Mutating an antibody Fv against a Thermococcus CopG family regulator

The target was a CopG family transcriptional regulator from Thermococcus, possibly just one domain of it.

Target sequence: MGKKEYKKLNVLMHVETYRSLKEYSEENNIAMIKVIIKALNFSIKHLDKFKKFLQQYADFISDDITTLRTFSVSEINHERIKVWAEKLGLSMSTWVDSAVAFYLAKRQKI

Starting Fv: VH: QVQLQQSGAELVRPGTSVKISCKASGYNFKSRKLGWVKQRPGHGLEWIGDIYLILGRRNYNEKFKGKATLTADTSSSTAYMQLSSLTSEDSAVYFCATRGRGEEYWGQGTTLTVSS VL: DIQMTQSSSSFSVSLGDRTTITCKASEDVNNYLAWFQQKPGNAPRLLISGASTLQTGVPSRFSGSGSGKDYTLSITSLQTEDVATYYCQQRYRVPYTFGGGTKLEIK

Co-folded model of the target and the binder:
Amino acid sequence: MGKKEYKKLNVLMHVETYRSLKEYSEENNIAMIKVIIKALNFSIKHLDKFKKFLQQYADFISDDITTLRTFSVSEINHERIKVWAEKLGLSMSTWVDSAVAFYLAKRQKI
Amino acid sequence: QVQLQQSGAELVRPGTSVKISCKASGYNFKSRKLGWVKQRPGHGLEWIGDIYLILGRRNYNEKFKGKATLTADTSSSTAYMQLSSLTSEDSAVYFCATRGRGEEYWGQGTTLTVSS
Amino acid sequence: DIQMTQSSSSFSVSLGDRTTITCKASEDVNNYLAWFQQKPGNAPRLLISGASTLQTGVPSRFSGSGSGKDYTLSITSLQTEDVATYYCQQRYRVPYTFGGGTKLEIK
């Protein structure tokens, strides 16, 4: 009765951001999609700081390679990602990629 | 205008350590990655590693793990490479280079001579 | 590690002529390929990124092409200032390896 609907989320990610995501996921034993959802929620909670980060990050991504990654995500979360990307004027790929970068930069030792 | 100014030439003995600096100006230091390259006569160019400052990541060529340690001080806009346990094979010119926004700039090089 | 091979270590070309320098990767590098020019006493200068993207300030007589494992730097209408050593570098997978270099001389 409570059938859970899943959708494919195709994200063009900056390779170094994906590597950071994968390493964090493995080190903390947390599925990458759960880290992605945490990163999106964190970015929404700290929206002004996220927008400032995004300006610096945009300069960065023009030179780096990208990789296409596919995640399985709930239909509800997929729609929420789409709605927030539209609110922010970003593609879904840019929204996810930059949110993950923002979140993990706060959690990495310098 | 972007500029990378490296520290001066070094003449050192085997078994010691050295720290080469690369001072950046003309851009937001954290918004670009900074890499290091070794050049020996007859051995071409070797990528040592880089720092992705905005992500807080370091990538190393496995060949240079344990030899090179990459750090940065954002308050002074300066990157550092420490080379340890020096041997004559470490004698080379070392370059720093920064990349971002479709641009790439290189430091002038630092000559390291390891001599007994 | 991805090995980058430049089959010619040096060759001579006449002024005004066209020349090509080749670079072969041991694995696909998906166009994450850079070309550098280096003159004695100087740092390398990036000419081409992404296999074919000409860098700002680099003369249009330079061009890059190729895909997969096989890449080419082309210089048309060779000038005296083009005498240098040319390196390719793959930027696809760590370690970002360079080719051995190709020294270009004038006849």

The site combined an acidic helix face (E16, S20, E23), a hydrophobic patch (F53, Y57, F60, A101), a loop carrying D63, D64 and I65, and the tail from Q108 to I110. Binder residues are marked HC (heavy chain) or LC (light chain) and numbered sequentially along each chain; unmarked residues are the target's. All structures and effects on binding were computed, with nothing measured. Each variant was built on and compared with the baseline, the best design up to that point.

The first variant had HC R101Y, HC G102F and LC R91L. Predicted verdict: a large loss, with no reliable pose. HC R101 had packed on D59 and made backbone hydrogen bonds to S62 and D63, while HC G102 bonded to D63 and LC R91 grazed I65. Two aromatics may have crowded that acidic loop.

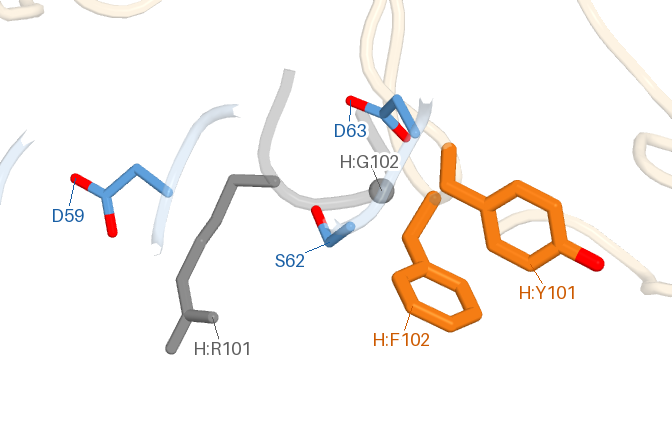
HC R101Y and HC G102F laid onto the baseline pose near D59, S62 and D63, with old side chains gray, new ones orange and target residues blue. Each close-up shows one of several predicted models, with close polar atoms joined by dashes; the text counts only contacts that most of the models share.

With HC G100S and LC Y32H, the Fv was predicted to bind less readily, and its placement became uncertain. HC G100 had made a backbone hydrogen bond to D63; LC Y32 had packed on I65 and bonded to the T66 backbone. Losing either glycine's flexibility or tyrosine's reach could have mattered.

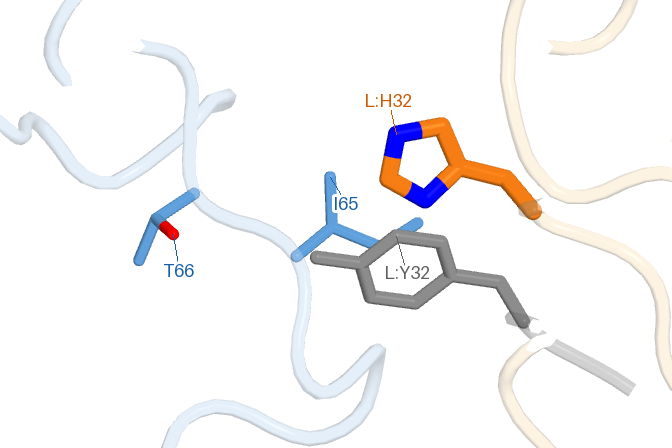
LC Y32H beside I65 and T66.

HC L55Y, HC R57K and HC N59K: a much worse predicted binder, without a dependable pose. HC L55 had sat against E16, F60 and A101, HC R57 had bridged E16 and E23 while bonding to S20, and HC N59 had bonded to E16. Lysine keeps the charge but probably could not serve as many partners as arginine.

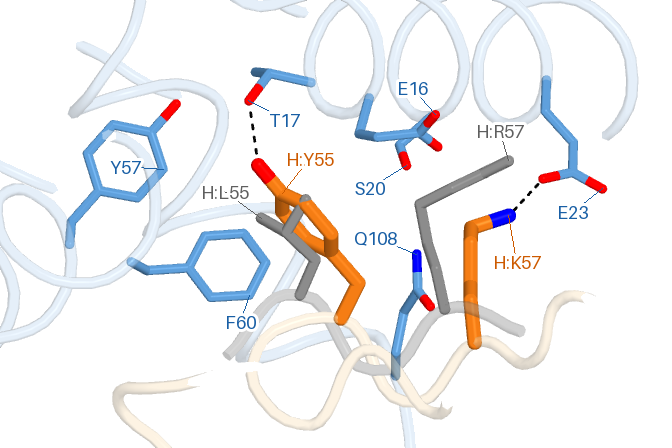
HC L55Y and HC R57K among E16, S20, E23 and F60.

Next came HC N28T and HC R99Y. Predicted verdict: neutral. HC position 28 only brushed Q56 either way. The tyrosine gave up the salt bridge to D64 without finding a steady partner, and HC R101 lost its bond to S62. That bridge looked dispensable, perhaps because HC K33 also paired with D64.

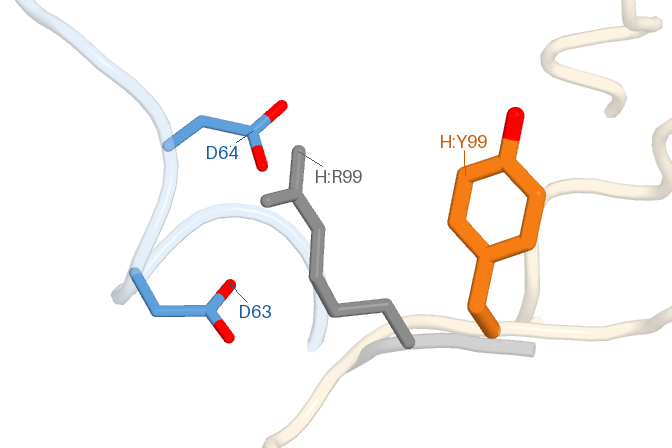
HC R99Y near D63 and D64.

Given HC R99G, HC G100R and LC Y96Q, the Fv was expected to bind less readily. HC position 99 lost its D64 bridge, HC position 100 its D63 bond, and LC position 96 its faint contact with E16 and R19. HC K33 also came off F60. A new salt bridge from LC R91 to D63 apparently did not compensate.

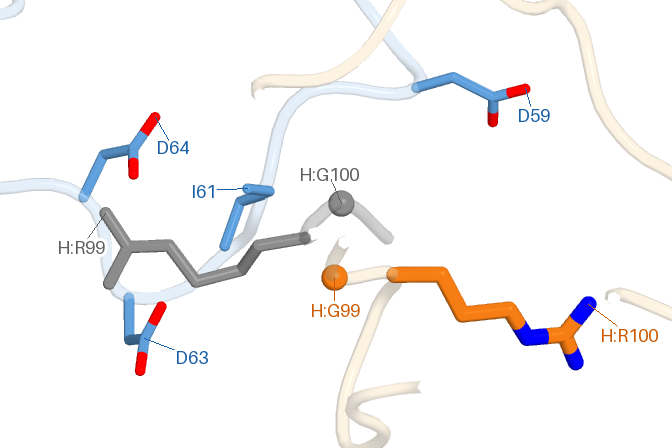
HC R99G and HC G100R near D59, I61, D63 and D64.

HC K33G and HC Y52P: a far weaker binder by prediction, with no settled pose. Both original residues had packed on F60, with the lysine also bridging D64 and the tyrosine touching E16. The pair likely uncovered F60, and proline may have distorted CDR-H2.

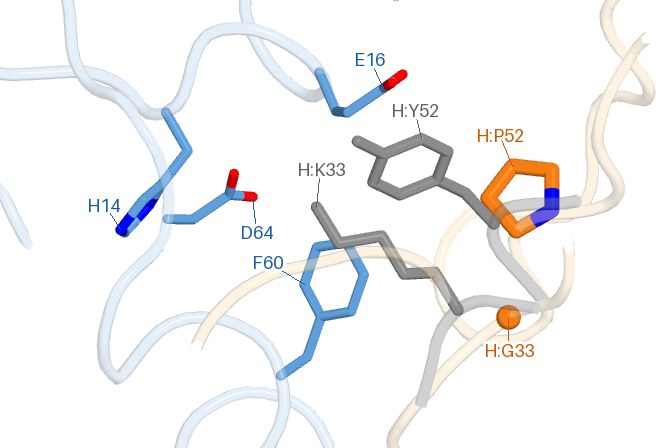
HC K33G and HC Y52P near E16, F60 and D64.

Another variant combined HC K33Y, HC L55H and HC R99Y. Predicted verdict: a large loss, and no trustworthy pose. HC R99Y had been tolerated earlier, but here both salt bridges to D64 were removed at once. Histidine was also a more polar occupant for the leucine's spot by F60 and A101.

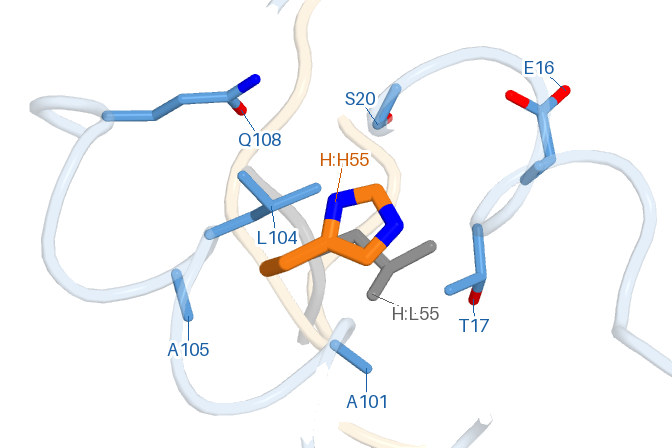
HC L55H near E16, A101, A105 and Q108.

With HC S31Q and HC R99K, the modelled Fv bound less readily. The glutamine packed on Q56, which serine had only grazed, and the lysine kept the D64 bridge and added packing on D63. The cost seemed to fall elsewhere: HC I54 left Q56, HC R101 lost its S62 bond, and HC R57 lost its S20 bond and approached the like-charged R19.

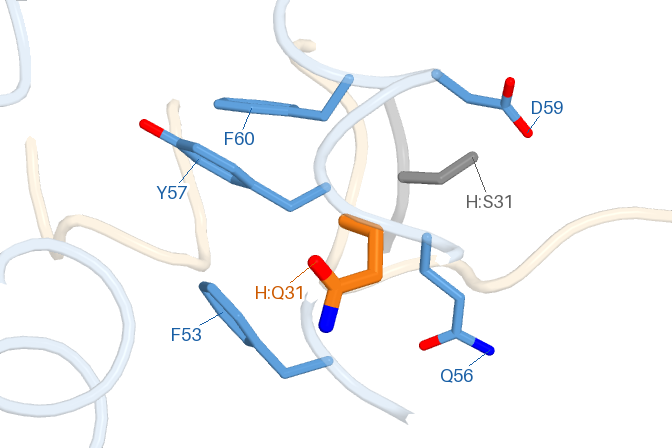
HC S31Q near Q56, D59 and F60.

HC L55N, LC R91Y and LC Y92N: a much poorer predicted binder that could not be placed reliably. The two LC residues had only skimmed the target, around I65 and R19. That made the main suspect the swap of leucine for a polar amide against F60 and A101.

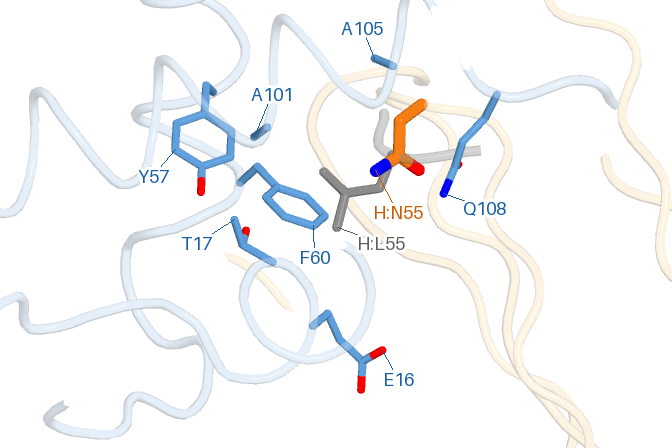
HC L55N near E16, Y57, F60 and A101.

Then came HC G100D and LC Y32W. Predicted verdict: a large loss, with the pose unresolved. Aspartate put a negative charge where glycine had bonded to D63, inviting repulsion. Tryptophan added bulk by I65 and lacked the hydroxyl that had probably bonded to T66.

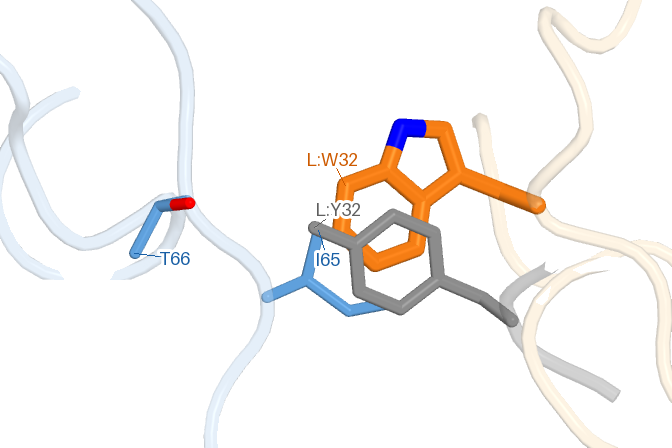
LC Y32W beside I65 and T66.

Carrying HC S31L and HC R57Y, the Fv was predicted to bind far less readily, with no convincing pose. Tyrosine could not replace the arginine's salt bridges to E16 and E23. Leucine may also have been too bulky where serine had just brushed Q56, D59 and F60.

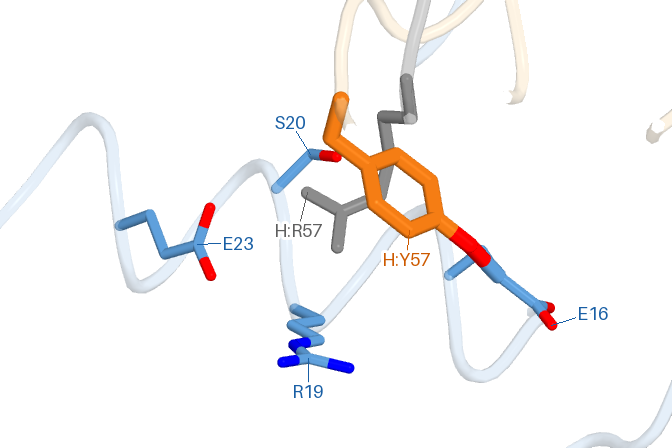
HC R57Y near E16, R19, S20 and E23.

HC K33R, HC G56A and HC R101K: a better predicted binder, and all three entered the baseline. HC R33 kept the D64 bridge, though not the F60 packing. The alanine's methyl packed on Q108, which glycine had hardly reached. HC K101 kept the D59 packing and D63 bond but lost S62. The Q108 contact plausibly helped, although no mutation was tested alone.

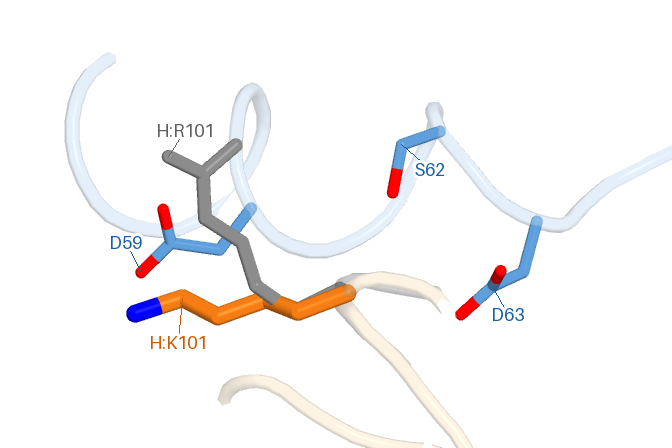
HC R101K near D59, S62 and D63.

HC R33G and HC N59H followed. Predicted verdict: a large loss. Glycine removed the D64 bridge, and histidine only grazed E16 and R19 where asparagine had bonded to E16. HC R57 also stopped packing on E16, and HC G102 lost its D63 bond, so the hold on both acidic regions seemed to loosen.

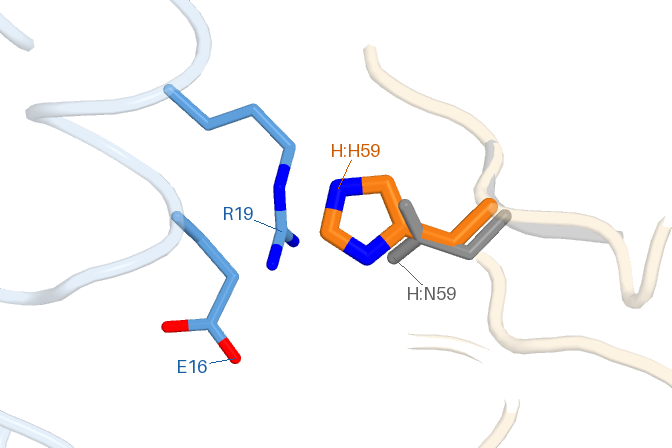
HC N59H near E16 and R19.

With HC L55Y, HC N59Y and HC K101L, the Fv was expected to bind much less readily and had no clear pose. HC L55 had been nestled among E16, Y57, F60 and A101, perhaps too snugly for tyrosine. The other mutations replaced the amide bonded to E16 and removed a positive charge beside D59.

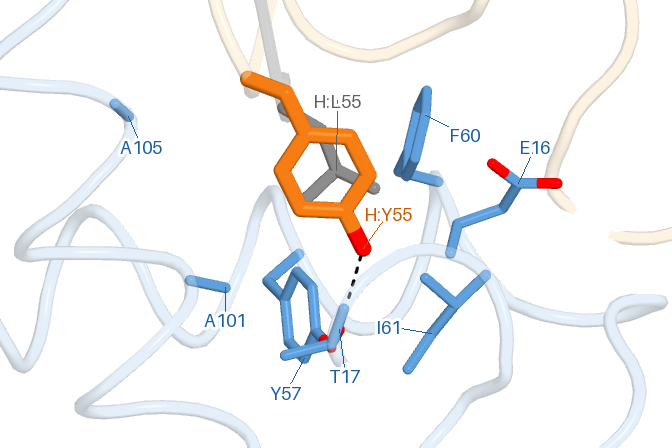
HC L55Y among E16, Y57, F60 and A101.

HC I54L and LC R91F: no real change in predicted binding, so neither was kept. Leucine packed on F53, Q56, Y57 and F60 just as isoleucine had, suggesting that either branched shape suited the patch. LC position 91 still only brushed I65, and HC L55 lost its E16 packing at little apparent cost.

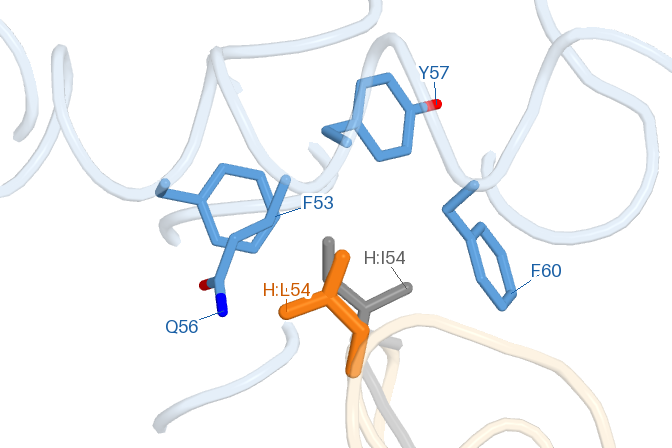
HC I54L against F53, Q56, Y57 and F60.

The next variant had HC Y52S, HC A56G and HC K101R. Predicted verdict: neutral, leaving the baseline unchanged. Serine hydrogen-bonded to E16 and still packed on F60, so a ring seemed unnecessary there. HC R101 gained a D59 salt bridge and bonded to S62 instead of D63, and HC R33 packed on F60. Perhaps offsetting this, glycine gave up the Q108 packing, and HC R57 lost its E16 bridge and neared R19.

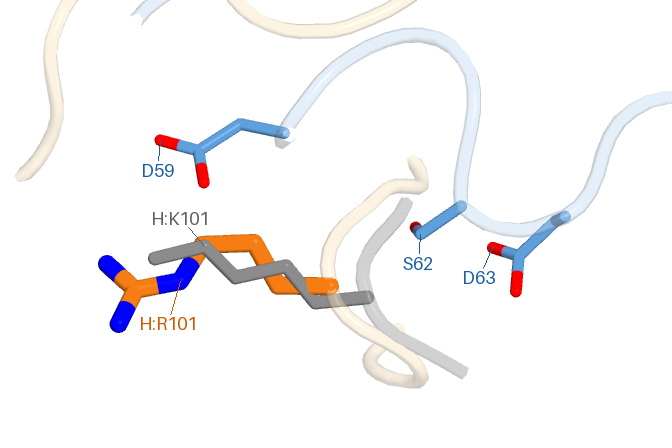
HC K101R near D59, S62 and D63.

With HC S31T and HC Y52M, the Fv was predicted to bind far more readily, and both joined the baseline. Threonine packed on Q56, and methionine kept the tyrosine's contacts with E16 and F60. Those contacts alone do not explain so large a gain, since glutamine had also reached Q56. A compact threonine and a flexible methionine may simply have fitted better.

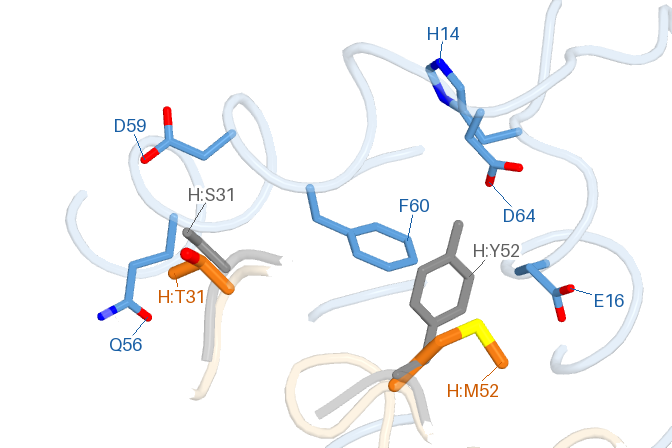
HC S31T and HC Y52M near E16, Q56, F60 and D64.

That variant was the best overall, with a confidently modelled interface and far better predicted binding than the start. It carried HC S31T, HC K33R, HC Y52M, HC G56A and HC R101K.

Final Fv: VH: QVQLQQSGAELVRPGTSVKISCKASGYNFKTRRLGWVKQRPGHGLEWIGDIMLILARRNYNEKFKGKATLTADTSSSTAYMQLSSLTSEDSAVYFCATRGKGEEYWGQGTTLTVSS VL: DIQMTQSSSSFSVSLGDRTTITCKASEDVNNYLAWFQQKPGNAPRLLISGASTLQTGVPSRFSGSGSGKDYTLSITSLQTEDVATYYCQQRYRVPYTFGGGTKLEIK

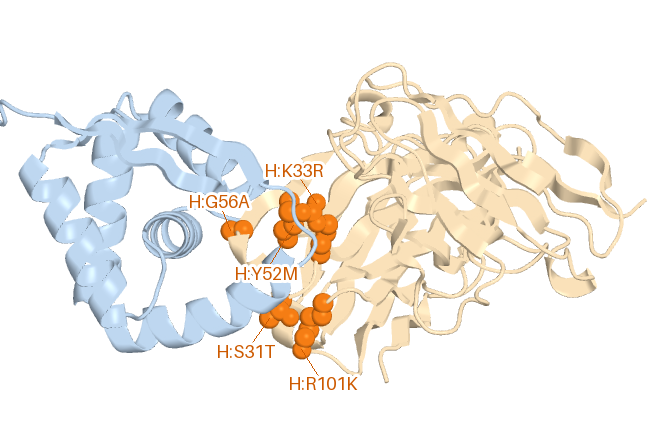
The final complex, with the target pale blue, the binder pale orange and side chains that differ from the start as orange spheres.

Since mutations always came in groups, the preferences at single positions were inferences. The predictions favored nonpolar, non-aromatic side chains around F60: methionine at HC 52, isoleucine or leucine at HC 54, and leucine at HC 55. On the acidic flanks they favored HC R33, which finally bridged both E16 and D64 while packing on F60, HC R57 spanning E16 and E23, and HC N59 bonding to E16.

At the edges, they favored small residues, with HC T31 on Q56 and HC A56 on Q108 and I110, plus LC Y32 on I65. Along D59 to D63, they favored lysine or arginine at HC 101 between the glycines at HC 100 and HC 102. HC 28, HC 99 and LC 91 each tolerated a substitution. What the predictions suggested avoiding was removing the positive charge at HC 33 or HC 57, putting polar or aromatic residues at HC 55, replacing HC N59 with something larger, and adding bulk or negative charge beside D63.